The starting design is a 113-residue nanobody (VHH) set against the putative phosphinothricin acetyltransferase YwnH from Alphaproteobacteria, which it meets with both its CDR loops and its framework. All structures and binding outcomes described here come from computation, and none has been measured.

Target sequence: MRDDGPSTRIAPITLDDVEGFHAALDSVARERRFLASFEAPPLEAAQVFVEANLREGNPHFVAHEGGRIVGWCDIKRSGRPVHAHCGVMGMGVVADRRGAGIGRALLGATLAAARAAGLLRVDLDVRAANTPAIALYERMGFRHEGRKVAAYNVDGAFDDLLVMGLVWPEGAAG

Starting design: EVQLVESGGGVVQPGGSLRLSCVASRITVSKSQMAWYRQTPGNQRDWLATITPKGYTTYADSVKGRFTVSRDNAKNTVYLQMNSLRPEDTALYYCRDLSSKYWGQGTLVTVSS

The two are predicted to dock like this:
């Protein structure tokens, strides 16, 4: 018999997801391993961030599992005119759900939405030590564009940040 | 209170087409991210498609290429055009404003073999 464990559902974020998104973000941030912050911002700031993404049409997807949000991916379009075709990606998956394909599903949905919205380029920075994330980004078509030496410091433990970008051909925008 | 009224469901043969409508009140569909979902018995609602205020559309892989979301701002209405329907598309279909917690009653689509 097939094991029918809890199913994961990928969907755009909604306002009733803000608390769950905040909890997922906070848990990943508190690992002090992957994100630029060591804790989530206040819930009110997370609310404002989600509201802005919904208002501006910035892609923002979450993974639902049994009433819990277990991951997110968002791409925020640059506000400067010269960068208006670019977005900056952020994503995370809660520790107990990593390695189950959730990150790939989130990133795939979010990139598809970004491309449909007319973005031509998506940027990210990732710690050099985050080998699983780098492998995922490579499989999804991101290319290495640079290395910022010693750009990440947690309690005196330095790491490099890798710069990666995904560029789509012009003319796919409608 | 926000109200969303879905309609246009019915019985159709495999390979057929249906167009669903979602008439909204107390919100302006052209200023909201509007989305379609469906639900089969015993399962949670699945996201299908979204249309943004600027008119960009995105689709779940399961319906990409077969379903099209659109809107008519003058009628404050969102549409889901469903083509090449399959038995597994049988479900209760809902629309939603992503900035709202409200769900409508839904409209039933049955694709009978």
């Amino acid at each position: 018999m097939r094991d029918d464990g809890p199913s994961t559902r990928i969907a755009p974020i909604t306002l009733d997801d803000v608390e769950g998104f905040h909890a997922a973000l906070d848990s990943v941030a508190r690992e002090r391993r992957f994100l630029a912050s060591f804790e989530a911002p206040p819930l009110e700031a997370a609310q404002v961030f989600v509201e802005a993404n919904l208002r501006e049409g910035n892609p923002h997807f979450v993974a639902h599992e049994g009433g819990r949000i277990v991951g997110w991916c968002d791409i925020k379009r640059s506000g400067r005119p010269v960068h208006a075709h670019c977005g900056v990606m952020g994503m995370g998956v809660v520790a107990d759900r990593r390695g189950a394909g959730i990150g790939r599903a989130l990133l795939g949905a979010t990139l598809a939405a970004a491309r449909a919205a007319g973005l031509l380029r998506v940027d990210l920075d990732v710690r050099a030590a985050n080998t699983p994330a780098i492998a995922l980004y490579e499989r999804m078509g991101f290319r290495h564009e640079g290395r910022k030496v010693a750009a990440y410091n947690v309690d005196g433990a330095f790491d490099d940040l890798l710069v990666m970008g995904l560029v789509w051909p012009e003319g796919a925008a409608g | 209170e926000v109200q969303l009224v879905e309609s246009g469901g019915g019985v159709v043969q495999p390979g057929g087409s249906l167009r669903l409508s979602c008439v909204a009140s107390r919100i302006t569909v052209s200023k909201s991210q509007m989305a379609w979902y469906r639900q089969t018995p015993g399962n949670q609602r699945d996201w299908l498609a979204t249309i943004t205020p600027k008119g960009y559309t995105t689709y779940a892989d399961s319906v990409k290429g077969r379903f099209t979301v659109s809107r008519d701002n003058a009628k404050n209405t969102v549409y889901l055009q469903m083509n090449s329907l399959r038995p597994e598309d049988t479900a209760l279909y809902y629309c939603r404003d992503l900035s709202s917690k409200y769900w409508g009653q839904g409209t039933l689509v049955t694709v009978s073999s």

Residues are numbered sequentially along each chain, without an antibody numbering scheme. In the binder's framework, Q44 lies against target R9, and W47 covers strand residues A11, P12 and F61 of the target. In CDR1, Q33 touches target L54 and hydrogen-bonds to its backbone. In CDR2, Y56 and T58 rest on the target's helical A117 and A113, respectively. In CDR3, R96 contacts target T14 and forms a salt bridge with target D16, which K101 also touches. Binder L98 sits on target P12 and T14 and makes a backbone-to-backbone hydrogen bond with target L15.

Each trial modifies the best design so far, called the reference, and is compared with it. All substitutions are in the binder.

Trial 1 makes the substitution Y56R, and the variant is expected to be a much weaker binder. The CDR2 tyrosine lies on target A117 in the reference, whereas the arginine variant cannot be placed reliably on the target. An alanine surface offers a methyl group and no opposite charge, so it plausibly suits an aromatic ring better than a flexible cation.

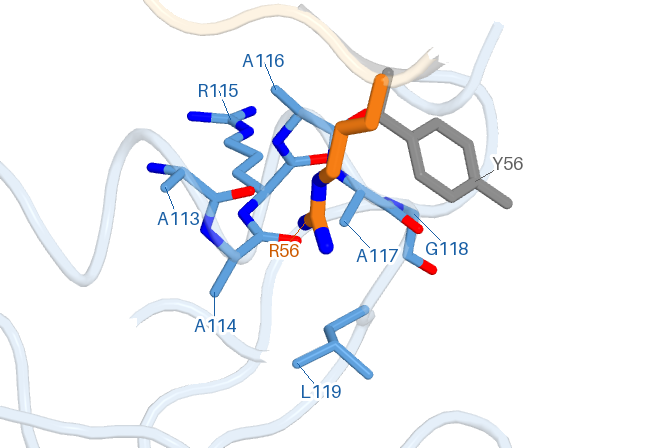
Y56R is overlaid on the earlier design's pose near target A113, A116 and A117, with the old side chain in gray, the new one in orange and target residues in blue. Each close-up shows one of several predicted models, with close polar atoms joined by dashes; the text goes by what most predictions agree on, which may be fewer bonds.

In trial 2, R96K gives what is expected to be a much stronger binder. Lysine keeps both of arginine's interactions, the contact with target T14 and the salt bridge with target D16, while binder K101 gains a contact with target L15. The smaller charged group may let CDR3 settle more closely, although so modest a change in contacts does not fully explain the gain. This variant becomes the reference.

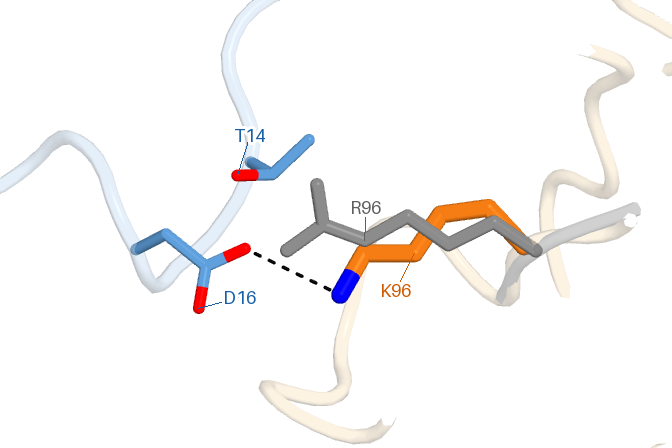
R96K is shown with target T14 and D16.

Trial 3 tests Y56S+K96R, for which much weaker binding is predicted. In the current reference, Y56 spans target A116 and A117, but serine reaches only A117. Arginine at 96 keeps the salt bridge, yet binder K101 loses target L15. Since the reversion undoes the gain of trial 2, the serine's own share of the loss is unclear.

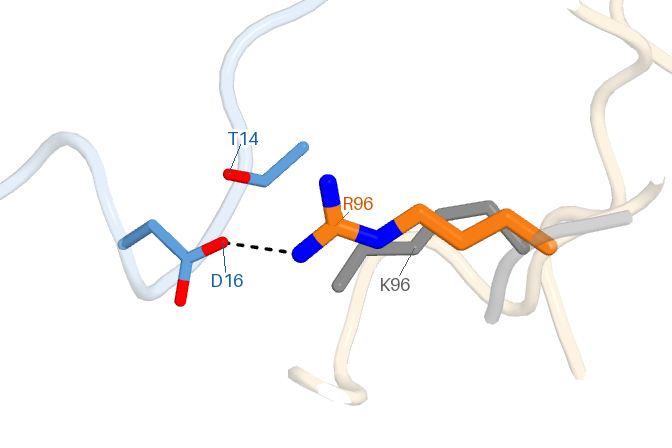
The K96R substitution is shown beside target T14 and D16.

With Q33Y+L98I in trial 4, the nanobody is expected to be a far weaker binder. No dependable pose emerges. In the reference, Q33 hydrogen-bonds to the backbone of target L54, and L98 touches target P12, T14 and L54 while pairing with the L15 backbone. A bulky ring at 33 or branching next to the backbone at 98 could disturb this region, and the trial does not distinguish them.

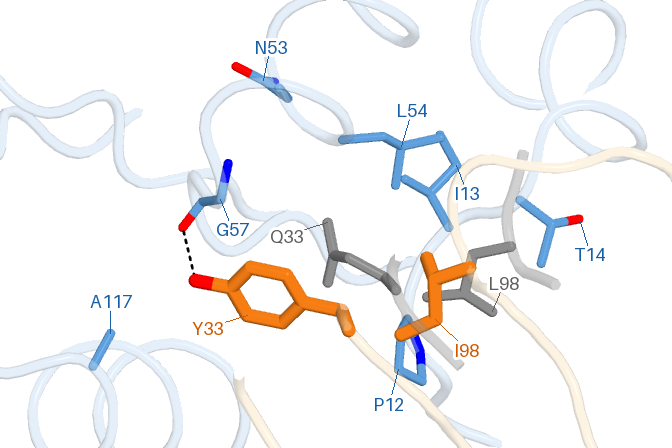
Q33Y and L98I are shown among target P12, T14, L54 and G57.

Trial 5 combines Q33R+K96R, and a much weaker binder is expected. The reference's hydrogen bond from Q33 to target L54 and salt bridge from K96 to target D16 give way to a complex whose arrangement is uncertain. Arginine at 96 is already known to compare poorly with lysine in these predictions, so little can be concluded about arginine at 33.

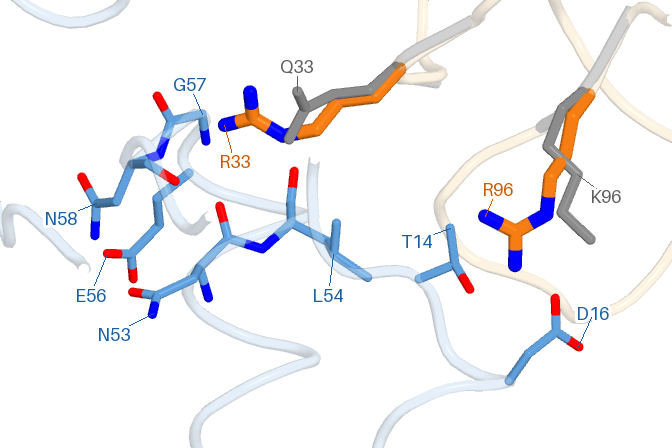
Q33R and K96R are superimposed on the earlier design's pose near target T14, D16 and L54.

Trial 6 returns to Y56R, now alongside K96, and the result is again expected to be a much weaker binder. The tyrosine's cover of target A116 and A117 is given up, and the model finds no convincing placement. The same outcome in both backgrounds supports the inference that this nonpolar patch accommodates arginine poorly.

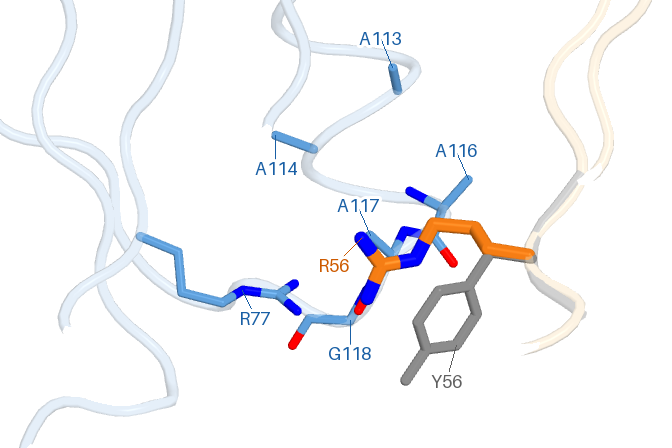
Y56R is laid onto the earlier design's pose beside target A113, A116 and A117.

In trial 7, L98I+S99R sharply lowers the predicted binding strength. In the reference, L98 is closely engaged with the target, while S99 only grazes target L15 and L54. The variant has no reliable pose. Isoleucine at 98 is shared with trial 4, which casts suspicion on it, but a long, charged side chain beside target leucines could also be responsible.

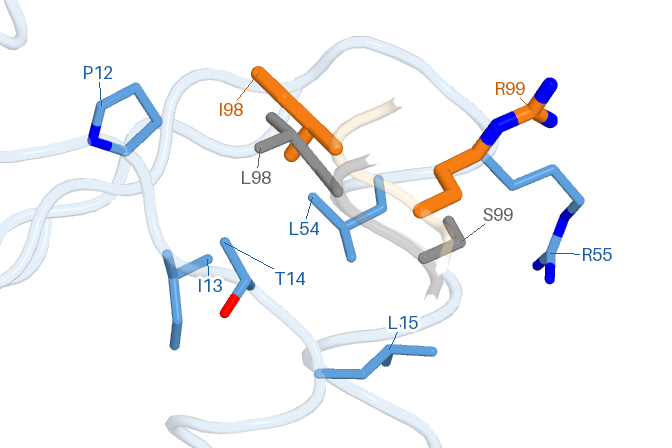
L98I and S99R are shown with target P12, T14, L15 and L54.

The Y56H+L98M variant of trial 8 is expected to be a far weaker binder. Histidine still touches target A116 and A117. Methionine retains the contacts with target P12 and T14 and the backbone bond to L15, but loses L54. That loss is a possible cause, as is the smaller, more polar ring at 56.

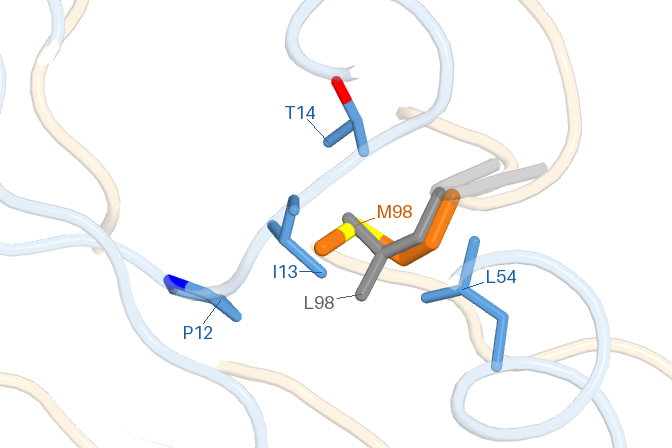
The L98M substitution is shown near target P12, I13, T14 and L54.

Trial 9 introduces T50P+T57D into CDR2, and predicted binding falls steeply. The original threonines only brush target P12 and A116, respectively, and neither replacement makes a lasting contact. The effects reach further: binder Q33 loses its hydrogen bond to target L54, Q44 leaves target R9, and T58 leaves target A113. Proline's backbone constraint or the new negative charge may shift the way the binder sits.

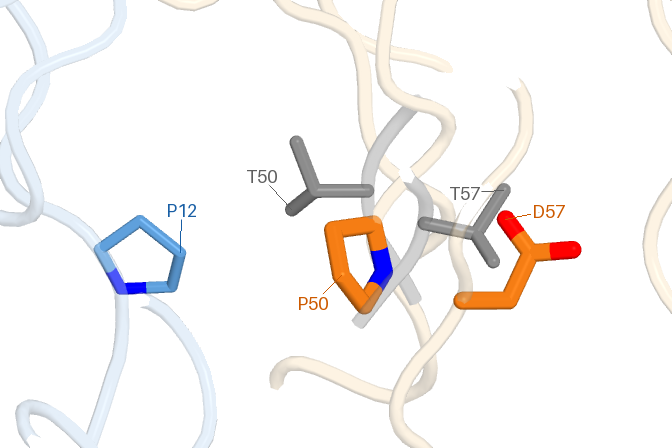
T50P and T57D are shown with target P12.

For P53K, in trial 10, the expectation is a much weaker binder. This CDR2 proline has no persistent contact with the target, yet the lysine variant lacks a trustworthy pose. Direct contacts do not explain the result. Proline may hold the loop in a useful shape, or lysine may be unwelcome near the positive charge of target R55.

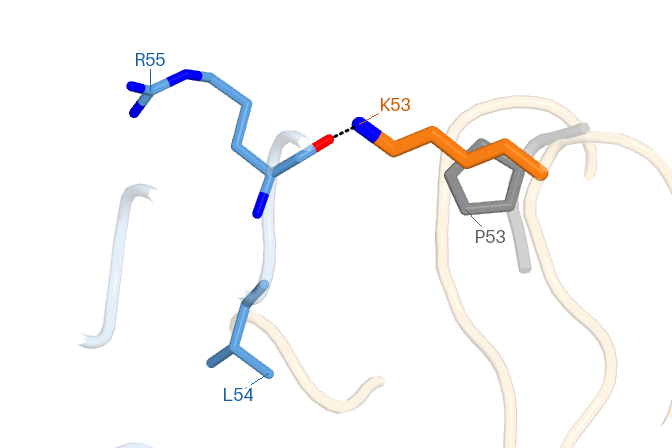
P53K is shown near target L54 and R55.

Trial 11 pairs Q33M+Y56W, and the variant is expected to be a comparable binder, so the reference is unchanged. Methionine trades the hydrogen bond to target L54 for packing against target L54 and G57. Tryptophan covers target A116 and A117 as tyrosine does. The hydrogen bond thus appears replaceable and another large aromatic appears acceptable, though opposing effects could be cancelling.

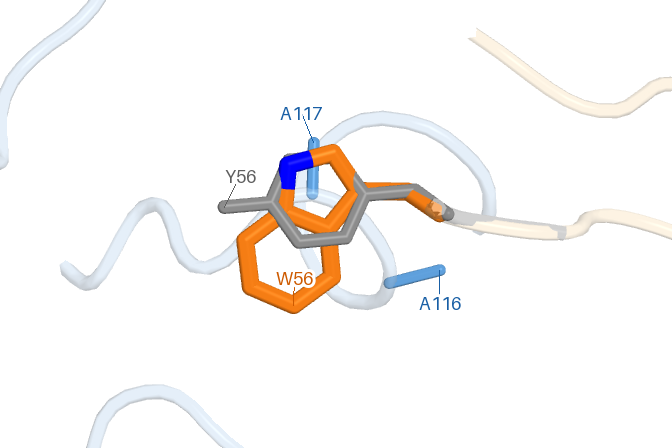
The Y56W substitution is shown against target A116 and A117.

In trial 12, T58V+L98S is expected to make a stronger binder. Valine stays on target A113, replacing threonine's hydroxyl with a methyl that should suit alanine. Serine gives up target P12 but keeps T14, L54 and the backbone bond to L15, while binder Q33 loses its hydrogen bond to target L54. A more nonpolar contact at 58 or less crowding at 98 could explain the gain, and neither is tested alone. Both substitutions are carried into the new reference.

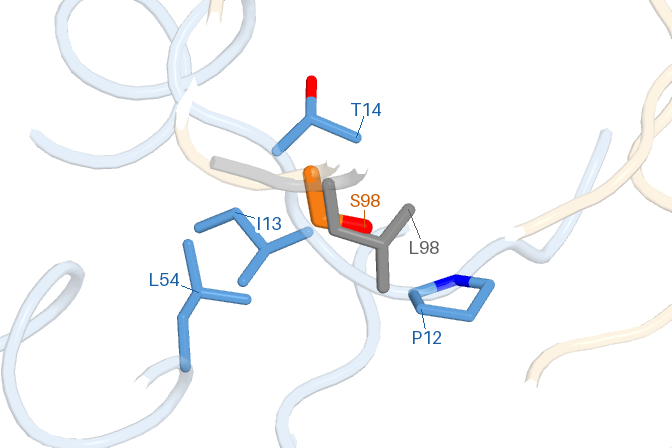
The L98S substitution is shown with target P12, I13, T14 and L54.

Trial 13 applies Y56S+S100F, and a weaker binder is expected. Serine at 56 touches target A116 but no longer A117. In CDR3, S100 lightly contacts target L15 and D16, and phenylalanine merely skims D16, so its ring finds no substantial packing. Reduced cover of the alanines fits trial 3, although the phenylalanine may also contribute.

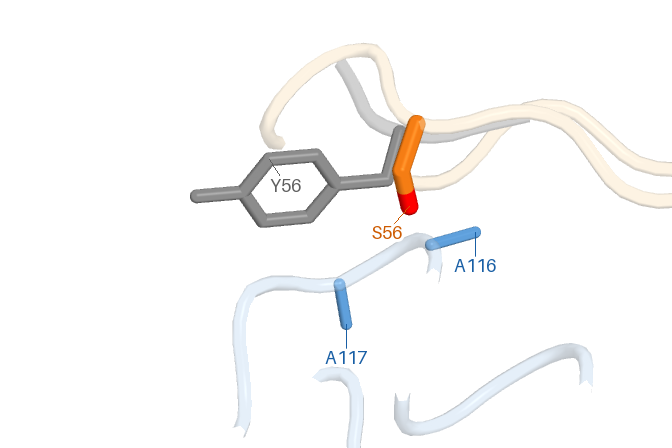
The Y56S substitution is shown beside target A116 and A117.

With S98M alone, in trial 14, the design is expected to be a much weaker binder. Methionine reaches target P12 and keeps T14, but loses both L54 and the backbone bond to L15. Binder Q44 also parts from target R9. Methionine misses target L54 here as in trial 8, suggesting that its long side chain seats CDR3 differently from either leucine or serine.

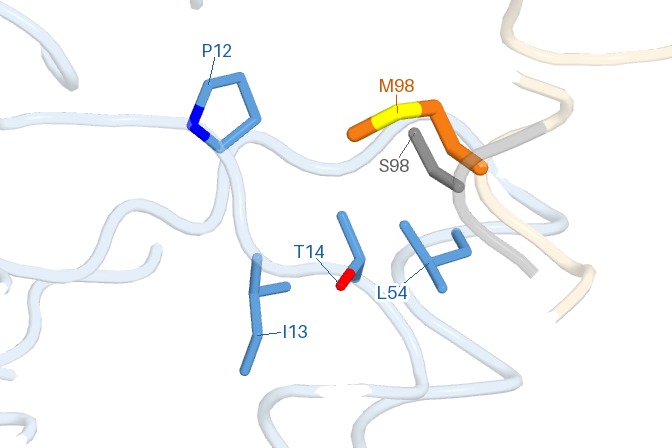
S98M is shown among target P12, I13, T14 and L54.

Trial 15 makes the substitution S99P, and predicted binding is far weaker. Serine has only glancing contact with target L15 and L54, whereas proline presses against L54, so added packing does not ensure a gain. Proline restricts the backbone and removes an amide hydrogen, which may strain the loop beside position 98.

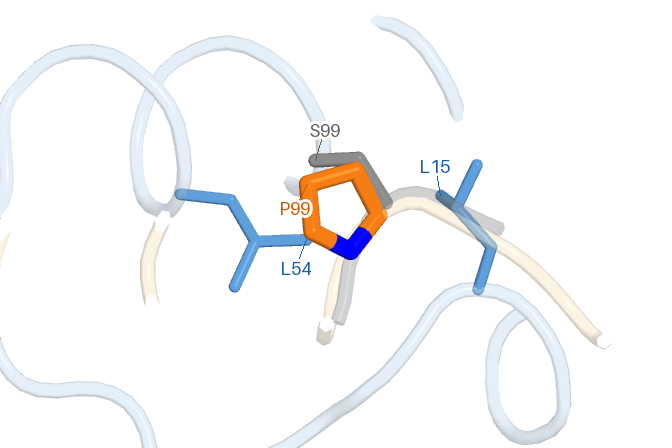
S99P is shown with target L15 and L54.

The best design overall comes from trial 12 and differs from the start by T58V+R96K+L98S. It is expected to be a much stronger binder than the starting design, and its interface is modelled with confidence.

Final design: EVQLVESGGGVVQPGGSLRLSCVASRITVSKSQMAWYRQTPGNQRDWLATITPKGYTVYADSVKGRFTVSRDNAKNTVYLQMNSLRPEDTALYYCKDSSSKYWGQGTLVTVSS

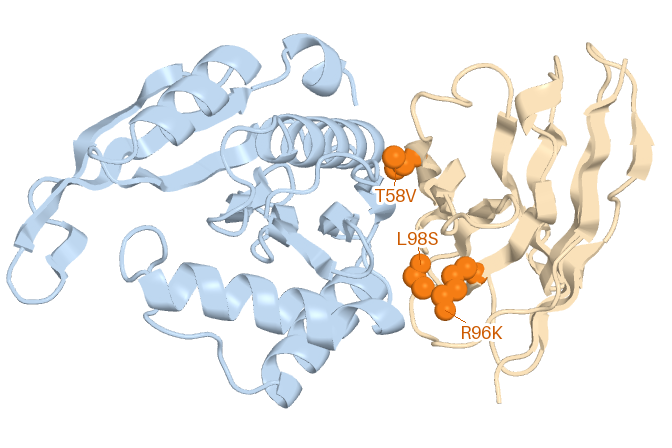
The whole final complex is shown with the target in pale blue, the binder in pale orange and the side chains that differ from the start as orange spheres.

The predictions favor a binder that grips the target's T14 to D16 stretch with CDR3. Lysine is preferred to arginine at binder position 96 for the salt bridge with target D16, which in the final design also contacts binder K101 and hydrogen-bonds with binder W103. Position 98 does best with a residue that keeps both the contact with target L54 and the backbone bond to target L15, as leucine and serine do.

On the target's alanine-rich helix, the predictions favor a large aromatic at binder position 56, tyrosine or possibly tryptophan, over A116 and A117. Valine at 58 fits against target A113, though its benefit is seen only together with S98. The framework completes the interface, with W47 on target A11, P12 and F61, Q44 against target R9, and D46 in a salt bridge with that arginine. These framework positions are never varied, so their preferences remain untested.

The clearest substitutions to avoid are arginine at 56 or 96, methionine at 98, proline at 99 and lysine at 53. Serine or histidine at 56, isoleucine at 98 and T50P+T57D are also disfavored, on evidence from combined substitutions only. Even loop residues with little target contact deserve caution, since changing them can greatly weaken predicted binding.